Mutating a minibinder against a DUF86 domain-containing protein

The target, a DUF86 domain-containing protein from Desulfovibrionaceae: MNKTDLGIFKLLDDMRISSERILATLEGQTRESFLDSEASWAAQDIIARRLSIIGEAAASLSRKYPDFCEKHPEIPFRVIIGMRNILVHDYGAIDWMLVWNTIQQDIPPLFAHVCSLMQLLDAD

The starting binder, 68 residues long: MSEDERVAEEAMRAMAEIIKEELGEEYADSFRKTVKTIMSSGLSTQIKFSVLRSLLRLYLELIARERR

Modelled complex:
């Protein structure tokens, strides 16, 4: 794997690890249990942190490897970076229903797509 | 591994052969390894299947693009 591919691979791996952690954290959660901050503040904190890590990795990919990002529209980089910006700048006003819906819709595909891209980079 | 997961893995092996025919061995090998990564995870069966459905959608879209 050349130096460029290794740099991309490491950022995708950051996204993989955090997306897997999000999925594991939400196992056994319902919408209602997750939105109950008194019962689920630890899960909410983990999710916010992991989404921020994913967004930072996506931002780094877009800055350092824009050609890669253009070739892989299956990863919605603009949406991911936008979510991170909200979490970092408006953390006191986080809309946890929006977060729940985004995770259910977007994290399983992200995990699948990132894993597949990492295998392609590793294969030569 | 559950019976449902075993059946799913067998279906994914068949899908990998279709991917090989349509996209070539490099893509088929990546698909097989990705399925293995998903299925060996500590995630529940339901989450594994949600992830597999997303992976299948990705590869079906890649096949559709190749045929154009």
């Amino acid at each position: 794997m050349n130096k460029t591919d290794l740099g991309i691979f490491k950022l995708l791996d950051d996204m993989r690890i955090s997306s897997e952690r999000i999925l594991a954290t939400l196992e056994g959660q319902t919408r209602e249990s997750f939105l109950d901050s008194e019962a689920s503040w630890a899960a909410q904190d983990i999710i916010a942190r992991r989404l921020s890590i994913i967004g930072e990795a996506a931002a780094s990919l877009s800055r350092k490897y824009p050609d890669f990002c253009e070739k892989h529209p299956e990863i919605p980089f603009r949406v991911i970076i936008g979510m991170r910006n909200i979490l970092v700048h408006d953390y006191g006003a986080i809309d946890w229903m929006l977060v729940w819906n985004t995770i259910q819709q977007d994290i399983p595909p992200l995990f699948a797509h990132v894993c597949s891209l990492m295998q392609l980079l590793d294969a030569d | 591994m559950s019976e449902d997961e075993r059946v799913a893995e067998e279906a994914m092996r068949a899908m990998a052969e279709i991917i090989k025919e349509e996209l070539g061995e490099e893509y088929a090998d990546s698909f097989r390894k990705t399925v293995k990564t998903i299925m060996s995870s500590g995630l529940s069966t339901q989450i594994k299947f949600s992830v597999l459905r997303s992976l299948l959608r990705l590869y079906l879209e890649l096949i559709a693009r190749e045929r154009r």

The site was largely helical. One target stretch supplied Glu20, Leu23, Ala24 and the loop residue Glu27, another ran from Pro108 to Leu120, and Glu74 contributed from a separate loop. The binder met this surface with its second and third helices and the loop between them. All structures and changes in binding described here were predicted, and none was measured.

Trial 1 made Y27M/I47K in the starting binder. Tyr27 had packed on the target's Leu120, and Ile47 on its Leu23 and Glu27. Relative to the start, predicted binding deteriorated sharply. The variant could not be placed on the target with confidence. Losing an aromatic ring or putting a charge beside a leucine might have been responsible, but the two were not separated.

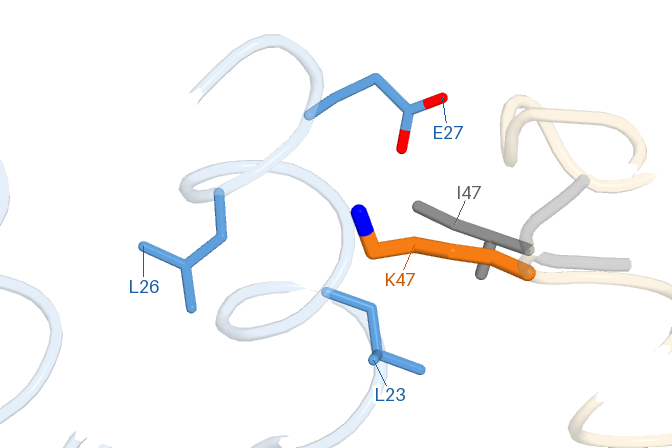
I47K near Leu23, Leu26 and Glu27, with the old side chain gray, the new one orange and target residues blue. Each close-up shows one of several predicted models, with close polar atoms joined by dashes; some don't hold up in repeat predictions, and the text doesn't count them.

Trial 2 tried S30Q/L58T. Ser30, in helix 2, had hydrogen-bonded to the backbone of the target's Ser116 and touched Gln119 and Leu120; Leu58, in helix 3, had rested on the target's Glu74 and His113. The pair was predicted to be very detrimental to binding, and no reliable complex emerged. Glutamine may have been too long for the serine's place, or threonine too short for the leucine's.

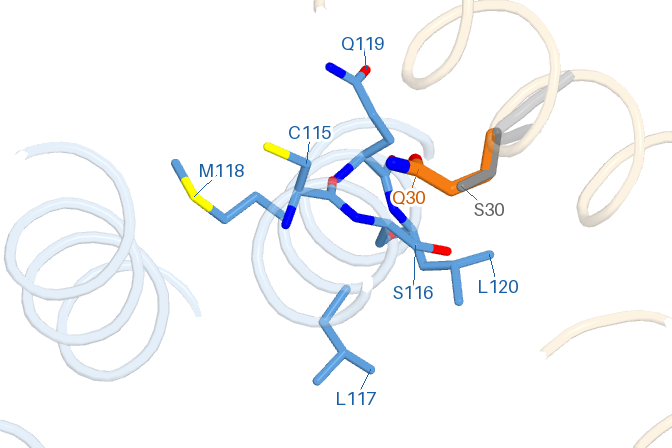
S30Q near target residues Ser116, Gln119 and Leu120, with the variant laid onto the earlier pose.

Trial 3 combined Y27Q/T34A, both in helix 2. Tyr27 had lain against the target's Leu120, and Thr34 against its Cys115 and Ser116. These mutations were expected to weaken the complex. Its geometry was uncertain, though both substitutions removed side-chain surface that had plausibly helped the helices pack.

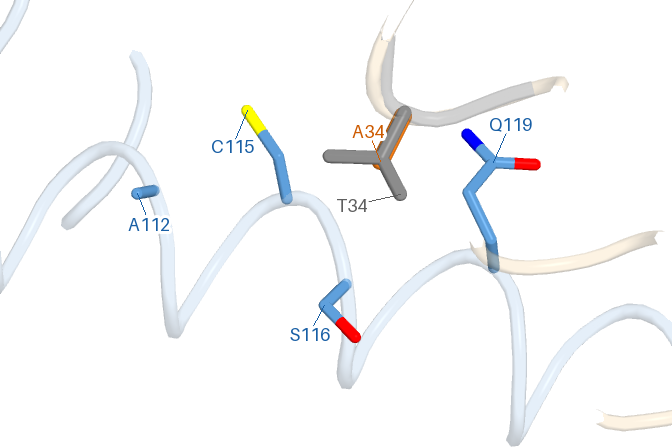
T34A with the target's Ala112, Cys115, Ser116 and Gln119.

Trial 4 made S50R in helix 3, where serine had only grazed the target's Pro108. Here the mutation raised predicted binding. Arg50 packed on Pro108 and hydrogen-bonded to the target's Gln104, including its backbone. Arginine carries hydrogen-bond donors on a long aliphatic stem, which probably let it cover the proline while reaching a partner too distant for serine. This became the running best.

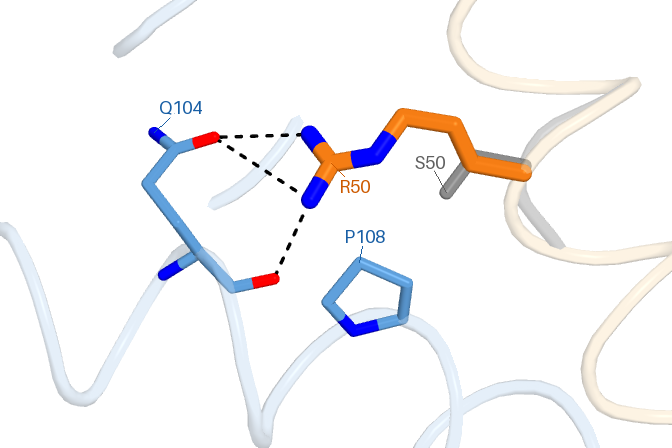
S50R with the target's Gln104 and Pro108.

Trial 5 introduced L43A in the binder's loop, where leucine had packed on the target's Leu23 and Ala24. Judged against the running best, it conferred greatly diminished predicted binding. No dependable pose was found. A lone methyl group presumably could not cover the hydrophobic patch, suggesting that this loop residue served as an anchor.

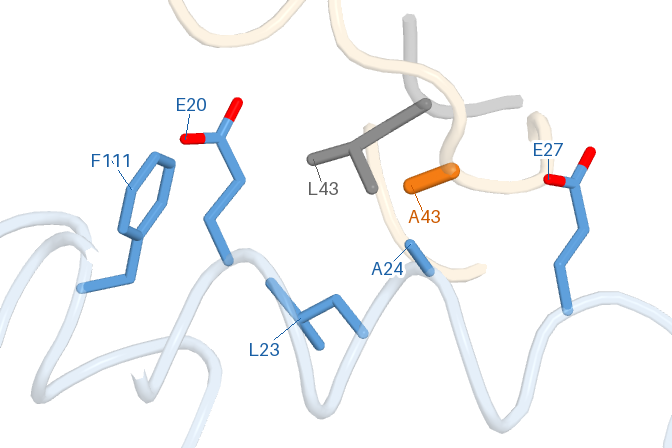
L43A among target residues Glu20, Leu23, Ala24, Glu27 and Phe111.

Trial 6 tested L58F, replacing the leucine that lay against the target's Glu74 and His113. The prediction was of a far less potent binder than the running best, with no trustworthy placement. Since both side chains are hydrophobic, shape was the likelier problem: a rigid ring may not have fitted where leucine did.

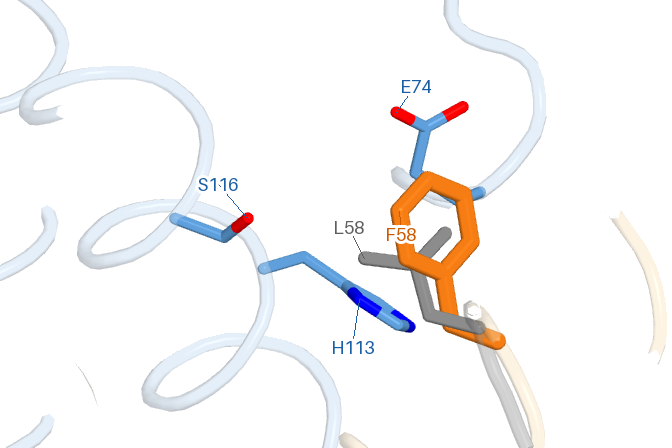
L58F with the target's Glu74, His113 and Ser116.

Trial 7 made L43N, at the loop leucine that covered the target's Leu23 and Ala24. Relative to the running best, modelled binding deteriorated. The binder adopted a different pose, in which Asn43 just brushed the target's His89. Asparagine is close to leucine in size but polar, so the original patch apparently needed nonpolar surface as well as bulk.

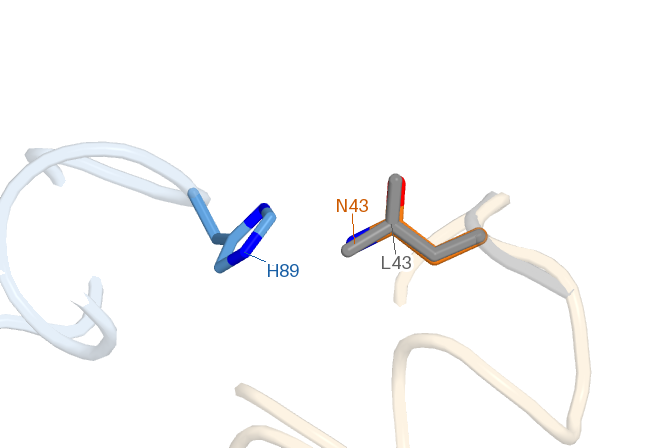
L43N and the target's His89, with the earlier binder laid onto the variant's pose.

Trial 8 brought together E26P/V51L/R65P. Glu26 had sat near the like charge of the target's Asp124, Val51 had packed on its Pro108, Phe111 and Ala112, and Arg65 had made no lasting contact. The set was predicted to be highly detrimental to binding, and gave no credible complex. Prolines could have disrupted helices 2 and 3, and leucine could have crowded the valine's niche.

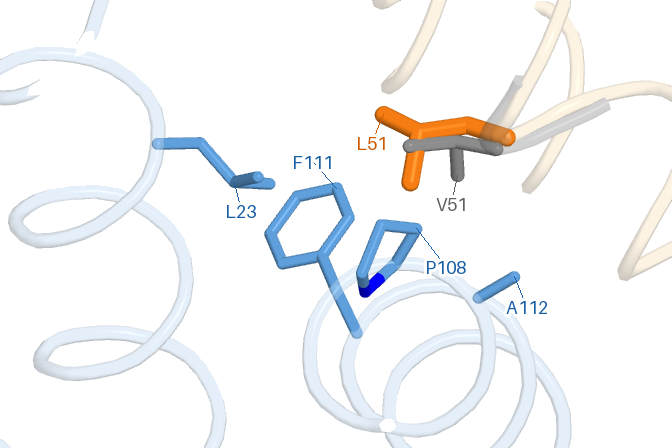
V51L among the target's Leu23, Pro108, Phe111 and Ala112.

Trial 9 made S54F in helix 3, where serine had rested on the target's Pro109. The mutation was expected to weaken the complex severely, and the binder's position became uncertain. Aromatic rings often stack well on proline, but the helices here probably approached too closely to admit one.

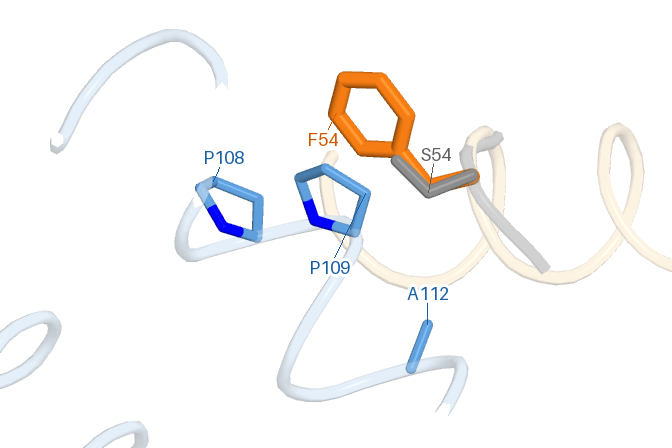
S54F with the target's Pro108, Pro109 and Ala112.

Trial 10 tried Y27F/L55I/L58N. Tyr27 had contacted the target's Leu120, Leu55 had skimmed its Ala112 and Ser116, and Leu58 had met its Glu74 and His113. Here predicted binding fell steeply, with no convincing pose. Making position 58 polar was the largest chemical change, but the lost tyrosine hydroxyl and the altered branching at 55 could not be excluded.

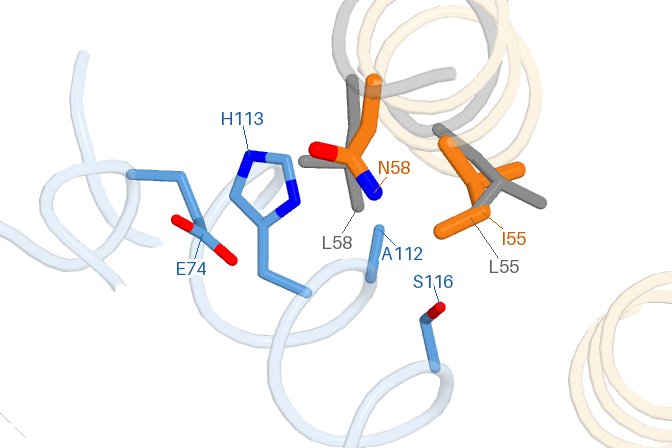
L58N and L55I near target residues Glu74, Ala112, His113 and Ser116.

Trial 11 introduced Y59R in helix 3, where tyrosine had hydrogen-bonded to the target's Ser116. Against the running best, it conferred much poorer computed binding, and no arrangement could be trusted. Arginine can also donate hydrogen bonds, so the loss may have reflected the way a rigid ring positions its hydroxyl or supports the binder's fold.

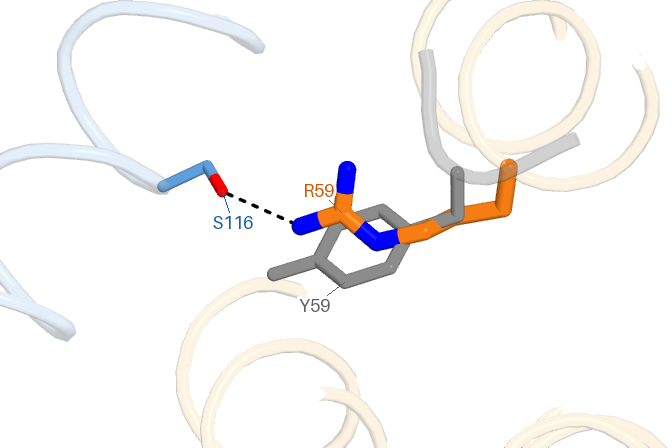
Y59R with the target's Ser116.

Trial 12 combined V51A/L58F/R65T. Val51 had sat against the target's Pro108, Phe111 and Ala112, Leu58 against its Glu74 and His113, and Arg65 had lacked a steady partner. The variant was predicted to bind far less potently than the running best and could not be positioned reliably. L58F had been very damaging alone, so little could be learned about its companions.

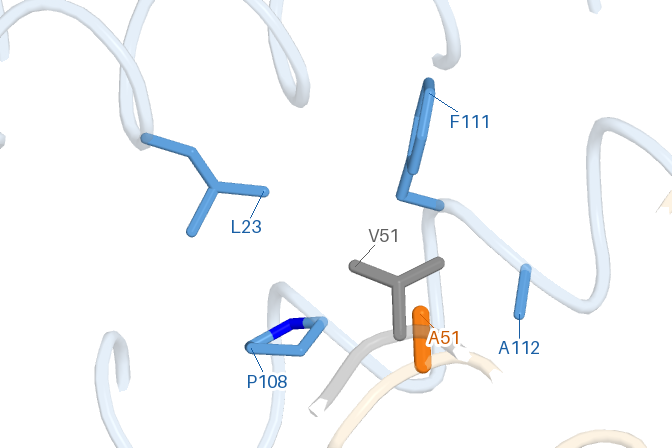
V51A beside target residues Leu23, Pro108, Phe111 and Ala112.

Trial 13 made E26K/I47T. Glu26, in helix 2, had been close to the target's negatively charged Asp124, while Ile47, in helix 3, had packed on its Leu23 and Glu27. Relative to the running best, predicted binding improved greatly. Lys26 formed a salt bridge with Asp124 and packed on the target's Leu120 and Ala123. Thr47 kept the Leu23 contact and hydrogen-bonded to Glu27, as suits a side chain bearing both a methyl and a hydroxyl. Exchanging repulsion for attraction and giving the glutamate a polar partner could both have helped, in unknown shares. Both mutations joined Arg50 in the running best.

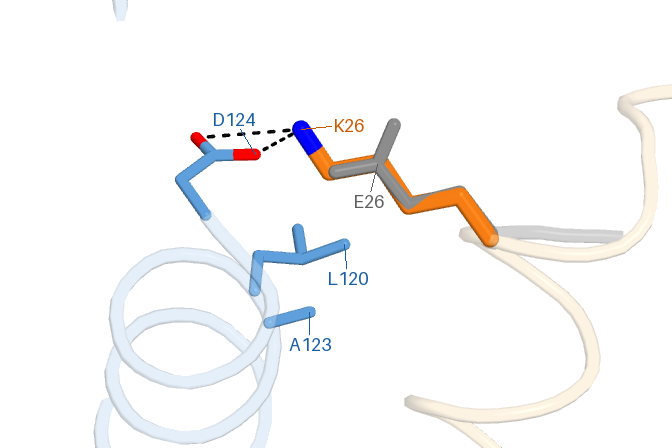
E26K with the target's Leu120, Ala123 and Asp124.

Trial 14 tested G42V/L43M/L55I. In the loop, Gly42 had barely reached the target's Glu20 and Leu43 had covered its Leu23 and Ala24; Leu55 had lightly touched its Ala112 and Ser116. Together they were predicted to be strongly detrimental to binding. Val42 made no steady contact, Met43 packed on the target's Leu23 and Phe111, and Ile55 on Ala112. These contacts did not explain the loss, although the loop may have needed a backbone conformation that glycine adopts more easily than valine.

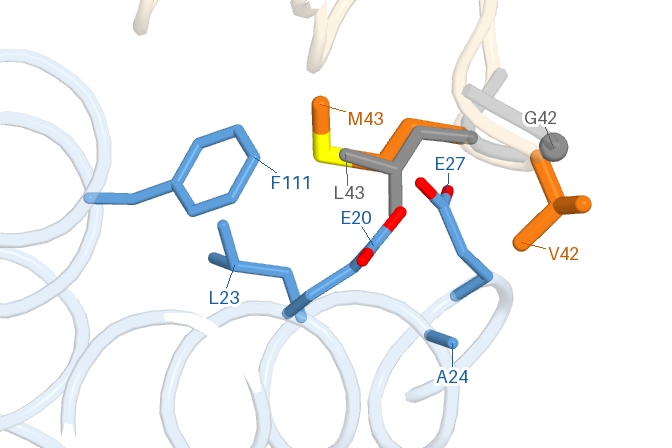
L43M and G42V near the target's Glu20, Leu23, Ala24, Glu27 and Phe111.

Trial 15 tried K33Y/T37H/S54V. In helix 2, Lys33 had packed on the target's Gln119 and Thr37 had grazed its Cys115 and Gln119; Ser54 had lain on its Pro109. The complex was expected to be much weaker, and its structure was left unresolved. All three replacements were bulkier. Crowding at 54 would agree with S54F, but this trial could not single it out.

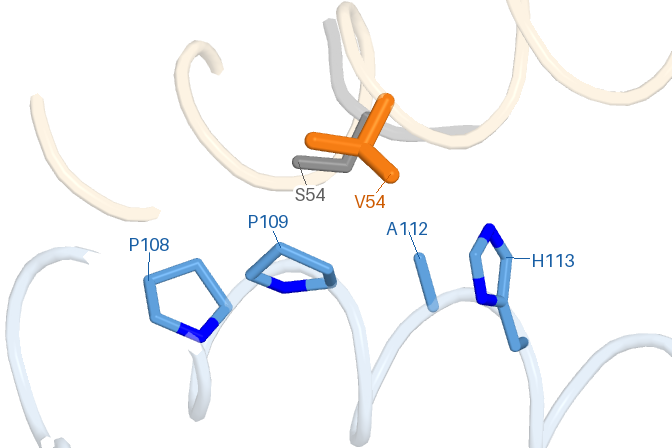
S54V with target residues Pro108, Pro109, Ala112 and His113.

Trial 16 made K26E/R50S/L58A. Lys26 had paired with the target's Asp124 and touched Leu120 and Ala123, Arg50 had engaged its Gln104 and Pro108, and Leu58 had packed on its Glu74 and His113. Here the mutations lowered predicted binding substantially, leaving no secure pose. Undoing two earlier substitutions while trimming the leucine probably cost contacts in several places.

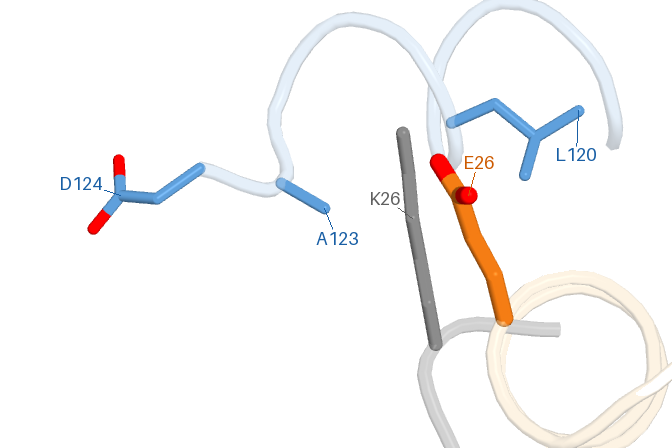
K26E with the target's Leu120, Ala123 and Asp124.

Trial 17 tested V51A alone, at the valine nestled against the target's Pro108, Phe111 and Ala112. Judged against the running best, it conferred far weaker predicted binding. Ala51 scarcely reached those residues. Elsewhere, binder Ile38 gained packing on Ala112, Arg50 packed on the target's Gln104, and Ser54 gained a backbone hydrogen bond with the target's His113. These additions apparently could not repay the loss of two methyl groups from a hydrophobic niche.

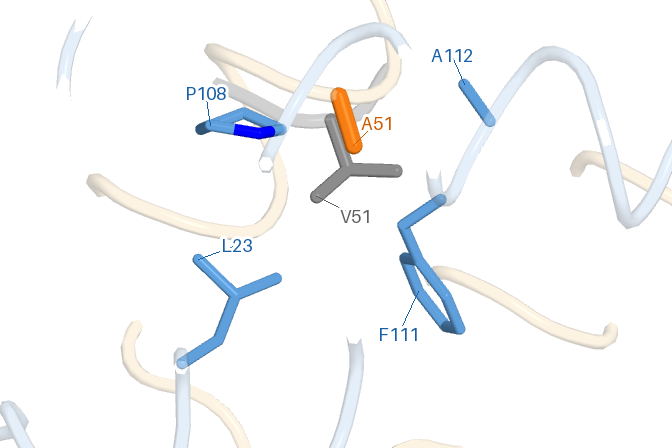
V51A among the target's Leu23, Pro108, Phe111 and Ala112.

Trial 18 combined S41K/L43F/R53D. In the loop, Ser41 had brushed the target's Glu20 and Leu43 had packed on its Leu23 and Ala24; Arg53, in helix 3, had held no steady contact. The prediction was of a more potent binder than the running best. Lys41 formed a salt bridge with Glu20 and packed on it and the target's Phe111, despite lying near the like charge of the target's Arg16. Phe43 packed on Glu20, Leu23 and Phe111, while Asp53 stayed unengaged. The charge pair and broader hydrophobic cover were plausible contributors, though no mutation was isolated. All three were kept.

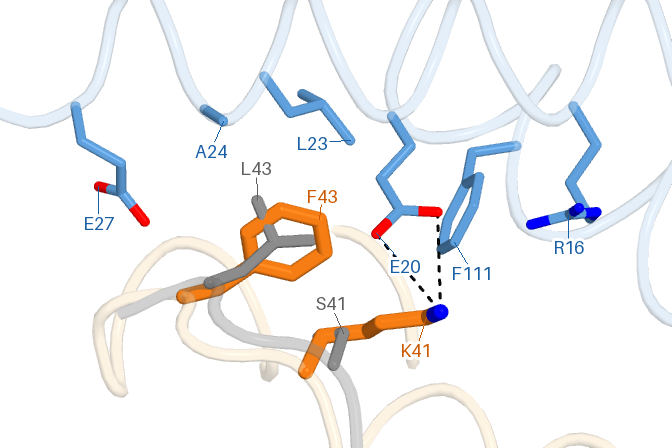
L43F and S41K near target residues Arg16, Glu20, Leu23, Ala24, Glu27 and Phe111.

The best design overall carried E26K/S41K/L43F/I47T/S50R/R53D. It had a confidently modelled interface and was predicted to bind far better than the start.

Its sequence: MSEDERVAEEAMRAMAEIIKEELGEKYADSFRKTVKTIMSKGFSTQTKFRVLDSLLRLYLELIARERR

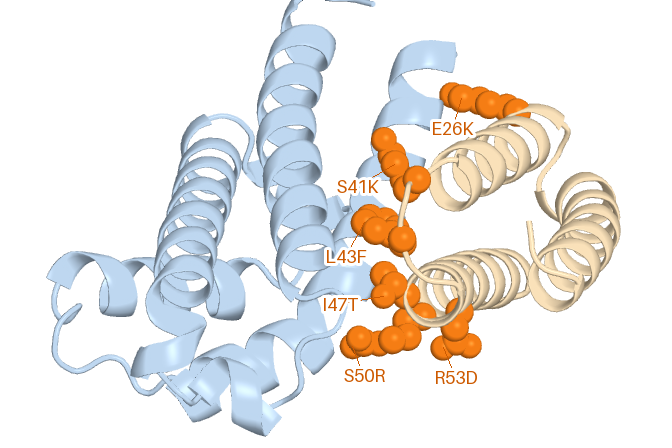
The final complex, with the target pale blue, the binder pale orange and side chains that differ from the start as orange spheres.

The predictions favored a closely fitted hydrophobic center. Binder position 43 wanted a substantial nonpolar side chain, leucine or phenylalanine, against the target's Leu23, and position 51 suited valine against its Pro108, Phe111 and Ala112. Along helix 3, the small Ser54, aliphatic Leu58 and hydrogen-bonding Tyr59 were best retained. Binder Tyr27, Ser30, Lys33 and Thr34 lined the target from Cys115 to Leu120, though they were changed only in combinations, and binder Ser44 hydrogen-bonded to the target's Glu27.

Around that center, the predictions favored polar side chains matched to particular target partners: arginine at 50 for Gln104, lysines at 26 and 41 for Asp124 and Glu20, and threonine at 47 for Glu27. Only the arginine's benefit was shown alone. They argued against alanine at 43 or 51, asparagine at 43, phenylalanine at 54 or 58 and arginine at 59 and, less directly, against an acid facing the target's Asp124 or prolines within the binder's helices.